Engineer: A tyrosine sits on a helix at this site of a LuxR family transcriptional regulator from Enterobacterales.

The target is: MNIENKHLELSCSGFGDKFLKYFDWNDIDVTYSRVDLINHSVRTISSNYNWVLMVWDDDLDKKVKERLIPGIQYWNNYSAEFQKTLSKTDKKEMKVDFCTQYGGVYEITSINSRKKFSSNELLELYKLRAVISDYSQHVWKDNENIILPLRADISLSQQIEDNNRDILDFHHYMRFGNIRFTRKEMITIRLLLSHCRVKEISYIQGCSEATENKRILRIKEKLGCSYTSPSGLFQALKENGITLACLESLVSYP

The starting nanobody is: AVQLQASGGGFVQPGGSLRLSCAASGFTSLFGQDGWFRQAPGKEREFVSSITRGGTITNYADSVKGRFTISRDNSKNTVYLQMNSLRAEDTATYYCAKIELEPDGSERYYWGQGTQVTVSS

This is the structural model for those sequences.
Amino acid sequence: MNIENKHLELSCSGFGDKFLKYFDWNDIDVTYSRVDLINHSVRTISSNYNWVLMVWDDDLDKKVKERLIPGIQYWNNYSAEFQKTLSKTDKKEMKVDFCTQYGGVYEITSINSRKKFSSNELLELYKLRAVISDYSQHVWKDNENIILPLRADISLSQQIEDNNRDILDFHHYMRFGNIRFTRKEMITIRLLLSHCRVKEISYIQGCSEATENKRILRIKEKLGCSYTSPSGLFQALKENGITLACLESLVSYP
Amino acid sequence: AVQLQASGGGFVQPGGSLRLSCAASGFTSLFGQDGWFRQAPGKEREFVSSITRGGTITNYADSVKGRFTISRDNSKNTVYLQMNSLRAEDTATYYCAKIELEPDGSERYYWGQGTQVTVSS
């Protein structure tokens, strides 16, 4: 597998430039990865291309299964090989992974830091996962040259069953003001906010793309934006207080 | 609420120096930039300088490079603009700002009240 490619390097440079106004790249690195067990592929982007090279050169992508646990994990709690690679950077005072699972797809936002973050700093960064994901998906759109093979041997069907519990499975409805969404609609919204394509959403939901498109139309009708572009849908969700952080951290039921 | 207090303006002769300060109160994001903008009478507000909240990355408008230096004191949540070799065209009201990235990708600006800088003989 050749992680050294010009397309990946350029995407990382662009990521760094996009967020330069908001992050102090002398103090931290941000890496965003999408591990797709369905298609056996990985997409990654980072403010530090050389860190990505180092991780792959040390074959840590082959050990990614340790990282595929939803929640917050620190590299200090991973196997020794992760510690050895971490020692090669000066941004090693803290290395944290924020992992989210959507069926057979895992999203990891990972931070290298020259200093330890307080709980408030971690929360701020956690909230920014959506904008990092949005930018990264736009960069990855229609670019097969930056898709990497999944070199880890992970059982797709068993992994999905073992980890296919999420907070929305315990609730039939969620309300936002006067708008009520069903459980399947909430799952679709969460996956849309994570920039999953309709093909991926329909696979996760166990339905046809046609069925999922009808659900998306219903969501748009409830939000009053039936004829808007995808960006119009995201704007309507935000205007109604429907964010990824909200969906992951606040739950109510009848 | 975030409140920004800019100070340090005044009258100075060409070639002189001034140091502006911007102190912030209230809770602000640790991820973003602090900056200085200026507005001369009858003109649009223009960018002068910015610094990341970590303090290690700075930017300057071409018109001020080499003469102005932005810095911050993280312990005081205060940003400074050292202005040297001042010229008449630097005469303006100077505004400090905090710039934050929202989770939806938009930018949020918090503005201080301006401080007047007048450069004349």
């Amino acid at each position: 597998m050749n992680i050294e490619n010009k397309h990946l390097e350029l995407s990382c440079s662009g990521f760094g430039d996009k967020f330069l106004k908001y992050f102090d790249w002398n103090d931290i690195d941000v890496t965003y990865s999408r591990v797709d067990l369905i298609n056996h592929s990985v997409r990654t982007i980072s403010s530090n291309y050389n860190w990505v090279l180092m991780v792959w050169d040390d074959d840590l992508d082959k050990k990614v299964k340790e990282r595929l646990i939803p929640g917050i994990q620190y590299w200090n709690n991973y196997s020794a090989e992760f510690q050895k690679t971490l020692s090669k950077t000066d941004k090693k005072e803290m290395k944290v992974d924020f992992c989210t699972q959507y069926g057979g797809v895992y999203e990891i936002t990972s931070i290298n830091s020259r200093k330890k973050f307080s709980s408030n700093e971690l929360l701020e960064l956690y909230k920014l996962r959506a904008v990092i994901s949005d930018y990264s998906q736009h960069v990855w759109k229609d670019n097969e040259n930056i898709i990497l093979p999944l070199r880890a041997d992970i059982s797709l069907s068993q992994q999905i069953e073992d980890n296919n519990r999420d907070i929305l499975d315990f609730h039939h409805y969620m309300r936002f003001g006067n708008i009520r969404f069903t459980r399947k609609e909430m799952i679709t919204i969460r996956l849309l906010l994570s920039h999953c394509r309709v093909k991926e959403i329909s696979y996760i939901q166990g339905c046809s793309e046609a069925t999922e498109n009808k659900r998306i139309l219903r969501i748009k009708e409830k939000l009053g934006c039936s004829y808007t572009s995808p960006s119009g849908l995201f704007q309507a969700l935000k205007e109604n207080g429907i964010t990824l952080a909200c969906l992951e951290s606040l739950v109510s039921y009848p | 609420a975030v409140q920004l207090q800019a100070s340090g303006g005044g009258f100075v002769q060409p070639g002189g120096s001034l140091r502006l300060s911007c102190a912030a109160s209230g809770f602000t994001s640790l991820f973003g930039q602090d900056g200085w903008f200026r507005q001369a009478p009858g003109k649009e507000r223009e960018f002068v300088s910015s610094i990341t909240r970590g303090g290690t990355i700075t930017n300057y408008a071409d018109s001020v490079k080499g003469r102005f230096t932005i810095s911050r004191d993280n312990s005081k949540n205060t940003v400074y603009l050292q202005m040297n070799s001042l010229r008449a065209e630097d005469t303006a009201t100077y505004y400090c700002a905090k710039i934050e990235l929202e989770p939806d990708g938009s930018e949020r600006y918090y503005w201080g009240q301006g401080t007047q800088v007048t450069v004349s003989s």

How do they meet?

Analyst: Numbering sequentially along each chain, that tyrosine is the target's Tyr22, and the binder's CDR1 and CDR3 both reach it. Every structure and outcome here is a computer prediction, with no binding measurement behind it.

Engineer: What about binder Thr28 to Trp in CDR1, with Pro103 to Ile in CDR3? Thr28 grazes target Glu124, and Pro103 rests on target Lys127.

Analyst: This design is predicted to bind worse, so the start remains the incumbent. With no reliable pose, the contacts cannot explain why, and neither mutation can be blamed alone.

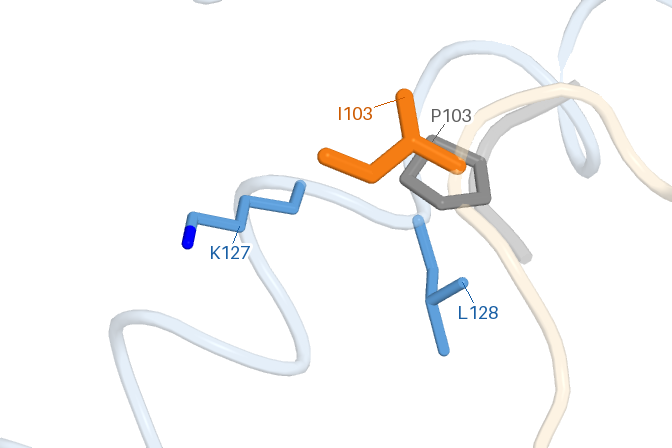
Pro103 to Ile, overlaid on the earlier pose, with the old side chain gray, the new one orange and target Lys127 and Leu128 blue. Each close-up shows one of several predicted models, with close polar atoms joined by dashes; the discussion ignores those that don't recur across predictions.

Engineer: In CDR1, Gln33 touches target Lys21 and hydrogen-bonds to its backbone. How does Gln33 to Glu fare?

Analyst: It is inferior by the score. Its placement is uncertain, but glutamate lacks the amide hydrogens that probably make that bond.

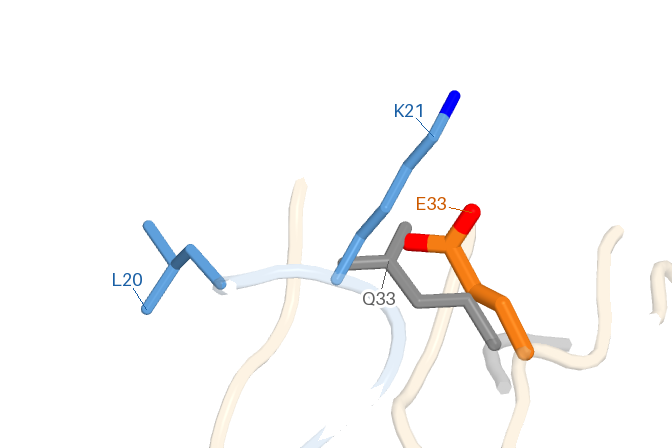
Gln33 to Glu beside target Leu20 and Lys21.

Engineer: And Glu107 to Lys in CDR3? The glutamate forms a salt bridge with target Lys21, and both touches and hydrogen-bonds to Tyr22.

Analyst: That is predicted to impair binding severely. No dependable pose emerges, but reversing the charge presumably turns attraction to Lys21 into repulsion.

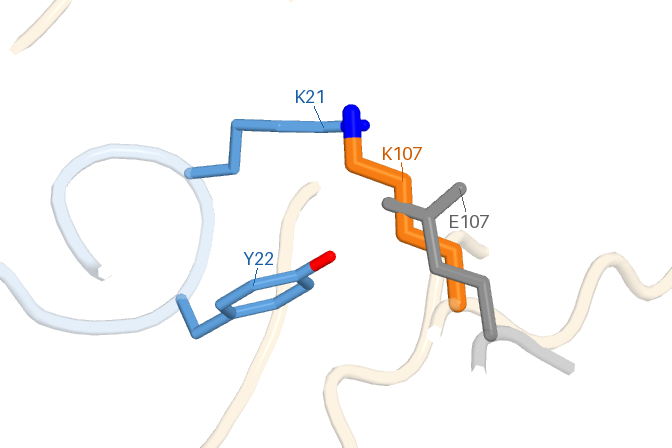
Glu107 to Lys, overlaid on the earlier pose, with target Lys21 and Tyr22.

Engineer: What does Gln33 to Tyr do, given the glutamine's bond to the target's Lys21 backbone?

Analyst: The design is predicted to bind better and becomes the incumbent. The bond goes, but the ring lies against target Lys21 and Tyr22. Binder Phe27 also gains contact with target Glu124, and binder Phe31 with target Leu128. Broader packing seems to repay the lost bond, which glutamate probably cannot do.

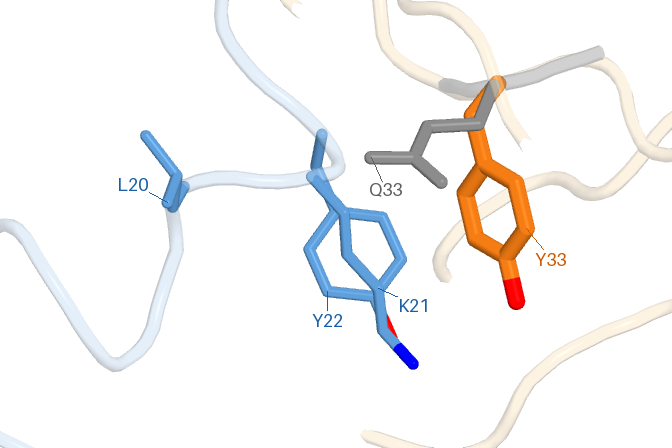
Gln33 to Tyr with target Leu20, Lys21 and Tyr22.

Engineer: In CDR2, Thr52 touches and hydrogen-bonds to target Asp24. What about Thr52 to Lys?

Analyst: It is predicted to bind worse than the incumbent. Instead of pairing with Asp24, the lysine bonds to the backbone of target Leu20 and Phe23 and leans on Phe23. Packing shifts elsewhere, and binder Gly32 loses its backbone bond to target Tyr22, so the long side chain may unsettle CDR1.

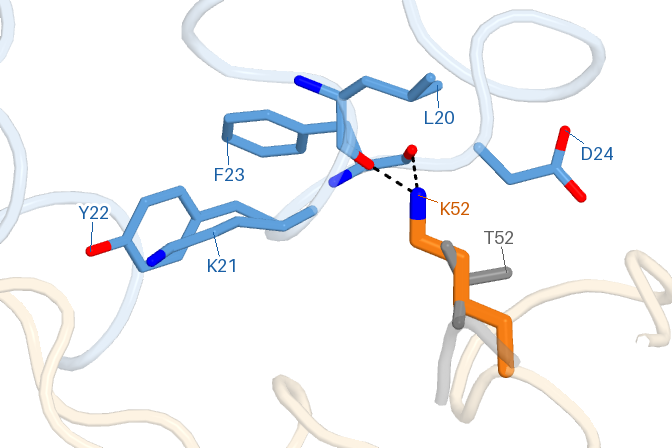
Thr52 to Lys with target Leu20 through Asp24.

Engineer: Take Leu101 to Phe with Asp104 to Arg, both in CDR3. Leu101 nestles among target Phe19, Tyr22, Leu128 and Val131, while Asp104 touches target Lys238.

Analyst: The pair is far inferior by the score and has no trustworthy pose. The ring may crowd the hydrophobic patch, or arginine may repel Lys238, but the effects cannot be separated.

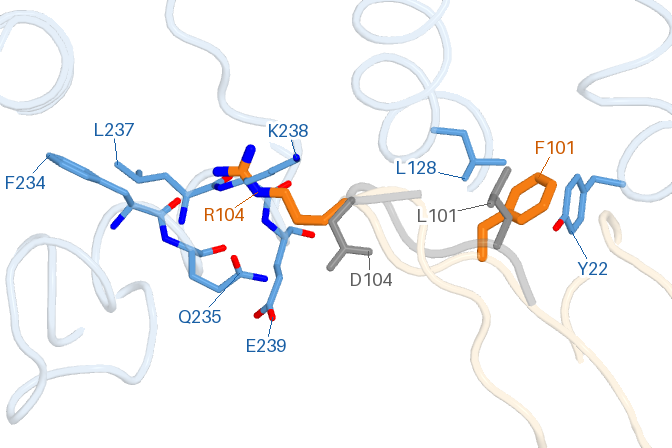
Leu101 to Phe and Asp104 to Arg, overlaid on the earlier pose, with target residues including Tyr22, Leu128 and Lys238.

Engineer: And Asp104 to Asn alone, at that contact with target Lys238?

Analyst: Predicted binding is about the same, and the incumbent stays. Asparagine only brushes Lys238, suggesting that the negative charge contributes little here.

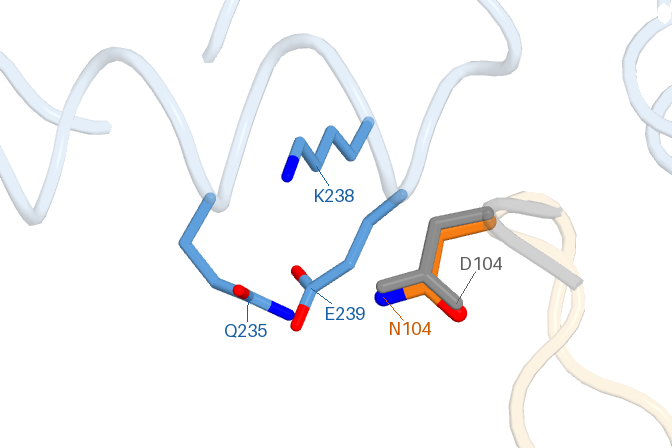
Asp104 to Asn near target Gln235, Lys238 and Glu239.

Engineer: How about Thr52 to Asn, replacing the threonine that bonds to target Asp24?

Analyst: This mutation is predicted to improve binding and is carried forward. Asn52 sits against target Lys21, while both position 52 and the binder's Gly54 backbone lose their bonds to Asp24. Those contacts don't readily explain the gain, though a compact amide may fit more easily than lysine.

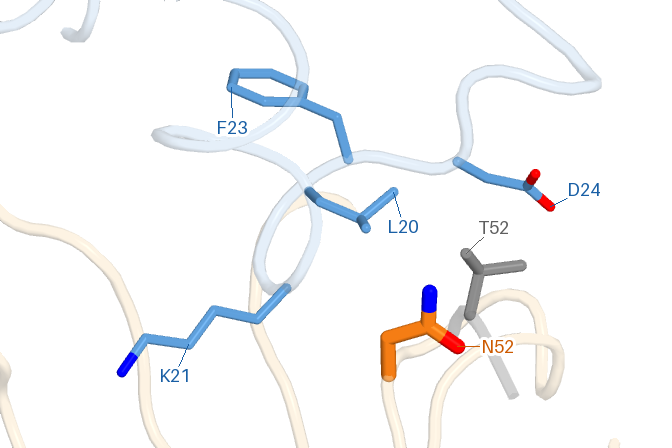
Thr52 to Asn with target Leu20, Lys21, Phe23 and Asp24.

Engineer: What happens with Phe31 to Val in CDR1 plus Ile57 to Ala in CDR2? Phe31 contacts target Phe23, Glu124, Leu125 and Leu128, and Ile57 contacts target Leu20.

Analyst: The design is superior by the score and takes over as incumbent. Val31 touches target Tyr22, Phe23, Glu124 and Leu128, adding a backbone bond to Glu124, and Ala57 still reaches Leu20. Binder Leu30 picks up target Leu125, while binder Phe27 and Leu101 shed some contacts. Smaller side chains may seat the loops better, but neither mutation earns the credit alone.

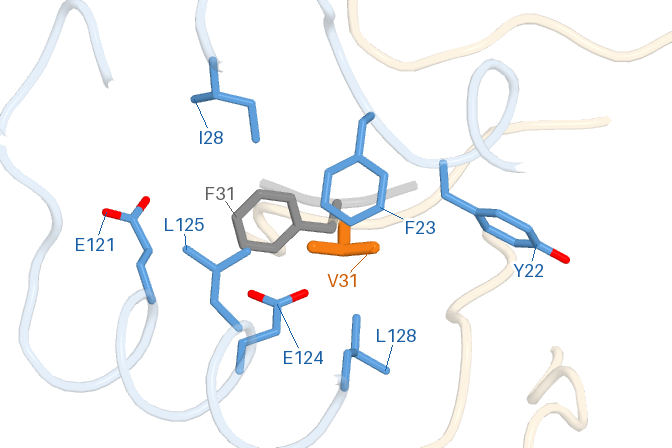
Phe31 to Val among target residues including Tyr22, Phe23, Glu124, Leu125 and Leu128.

Engineer: Next door, binder Gly32 bonds backbone to backbone with target Tyr22. What of Gly32 to Thr?

Analyst: It is predicted to impair binding. Threonine loses that bond and only skims target Lys21 and Tyr22, while binder Glu100 ends up near the like-charged target Glu124. A side chain here probably keeps the backbones apart.

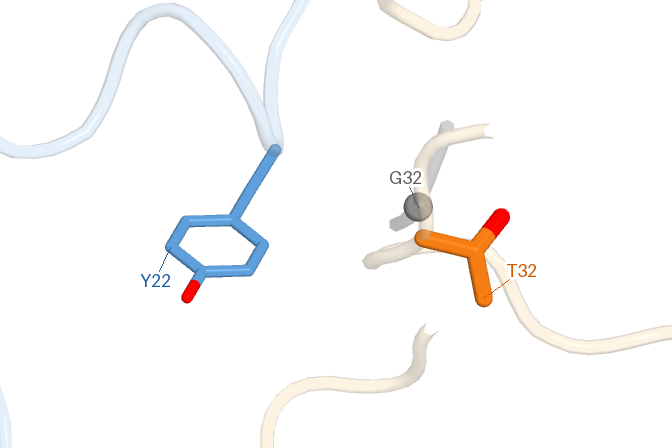
Gly32 to Thr beside target Tyr22.

Engineer: And Leu30 to Ile in CDR1? The leucine lies against target Phe117, Glu121 and Leu125, with a backbone bond to Glu124.

Analyst: The two are roughly level by the score, so leucine stays. Isoleucine keeps all those contacts, and the patch apparently accepts either shape.

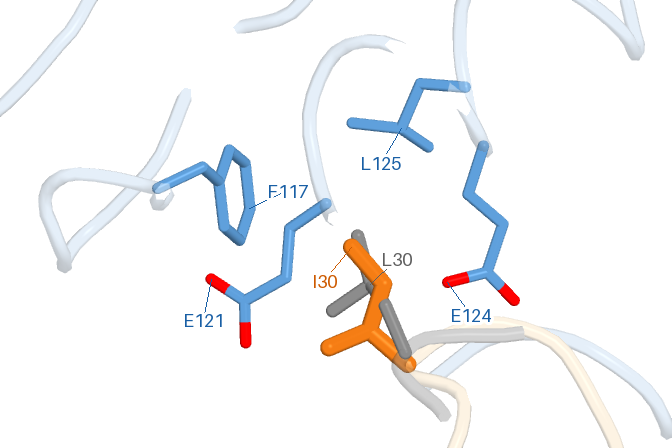
Leu30 to Ile with target Phe117, Glu121, Glu124 and Leu125.

Engineer: Consider Ser29 to Lys in CDR1 with Gly54 to Tyr in CDR2. Ser29 hydrogen-bonds to target Glu124, and Gly54 hardly reaches target Asp24.

Analyst: That design is predicted to bind worse. Lys29 touches Glu124 without the hydrogen bond, Tyr54 rests on target Phe23 and Asp24, and binder Glu107 loses its packing against target Tyr22. The losses may outweigh the new ring's contacts, though either mutation could be responsible.

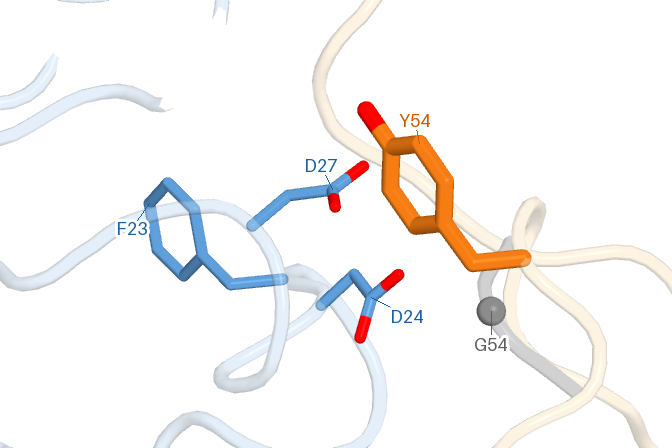
Gly54 to Tyr near target Phe23, Asp24 and Asp27.

Engineer: What about Val31 to Tyr? The valine meets target Tyr22, Phe23, Glu124 and Leu128, and its backbone bonds to Glu124.

Analyst: By the score, it is inferior to the incumbent. Tyrosine has the same neighbours but lacks the backbone bond, as phenylalanine does. A bulky ring may hold the loop away from Glu124.

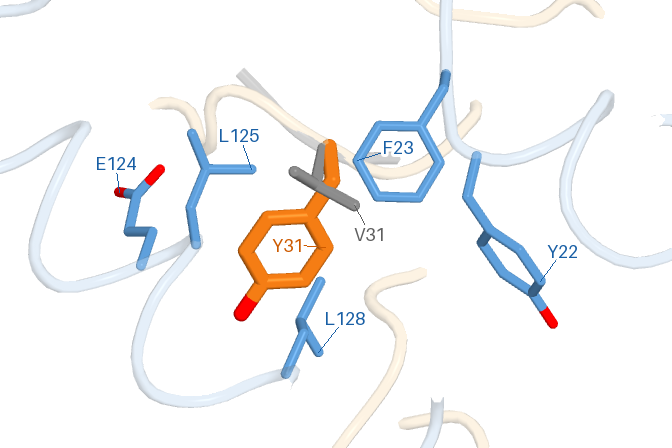
Val31 to Tyr with target Tyr22, Phe23, Glu124, Leu125 and Leu128.

Engineer: And Val31 to Lys, starting from those same valine contacts?

Analyst: It is predicted to bind far worse. Lysine touches target Phe23, Glu124 and Leu128 but forms no salt bridge. The Tyr22 contact and the backbone bond disappear, as does binder Ser29's bond to Glu124. Placing a charge among largely hydrophobic neighbours is probably costly.

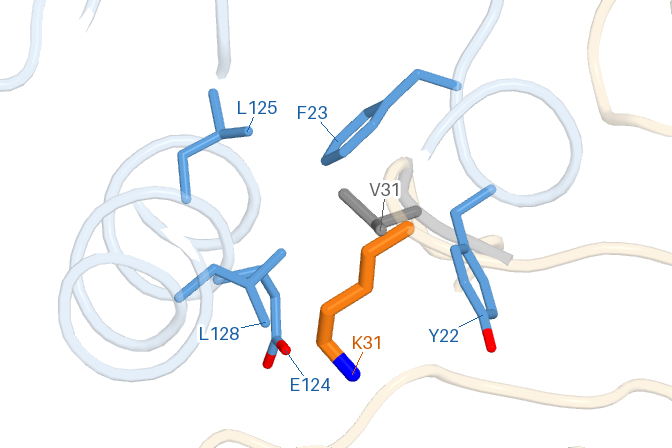
Val31 to Lys with target Tyr22, Phe23, Glu124, Leu125 and Leu128.

Engineer: Which design ranks highest overall?

Analyst: The one carrying Phe31 to Val, Gln33 to Tyr, Thr52 to Asn and Ile57 to Ala. It is predicted to bind far better than the start, with a confidently modelled interface.

Its sequence is: AVQLQASGGGFVQPGGSLRLSCAASGFTSLVGYDGWFRQAPGKEREFVSSINRGGTATNYADSVKGRFTISRDNSKNTVYLQMNSLRAEDTATYYCAKIELEPDGSERYYWGQGTQVTVSS

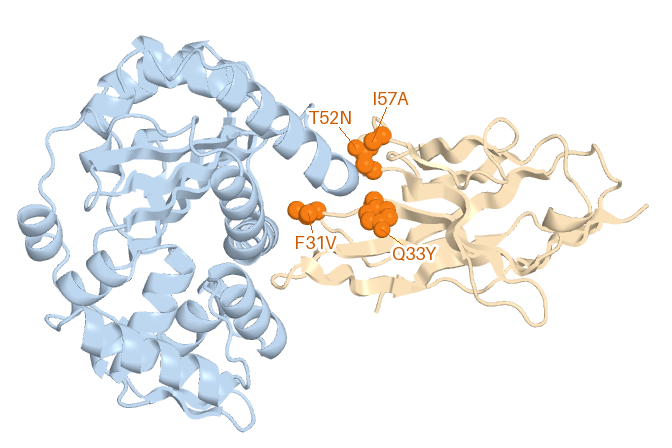
The final complex, with the target pale blue, the binder pale orange and the side chains that differ from the start as orange spheres.

Engineer: So what does this target want from a binder?

Analyst: The predictions favor a CDR1 fitted closely between target Tyr22 and the helix bearing Glu124. On the binder, that means Ser29 for a hydrogen bond, leucine or isoleucine at 30, a small hydrophobic valine at 31, glycine at 32 for the backbone bond, and tyrosine at 33 against target Lys21 and Tyr22.

In CDR2 they favor asparagine at 52, which in the final model bonds to the target's Leu20 backbone, and accept alanine at 57 alongside Val31. In CDR3, Leu101 covers the hydrophobic patch, Pro103 meets target Lys127 and acidic Glu107 pairs with target Lys21, while the charge at 104 seems dispensable.

They disfavor lysine at binder positions 31 and 107 most clearly, along with lysine at 52, tyrosine at 31, threonine at 32 and glutamate at 33. A nearby acid on the target is not reason enough to add a positive charge.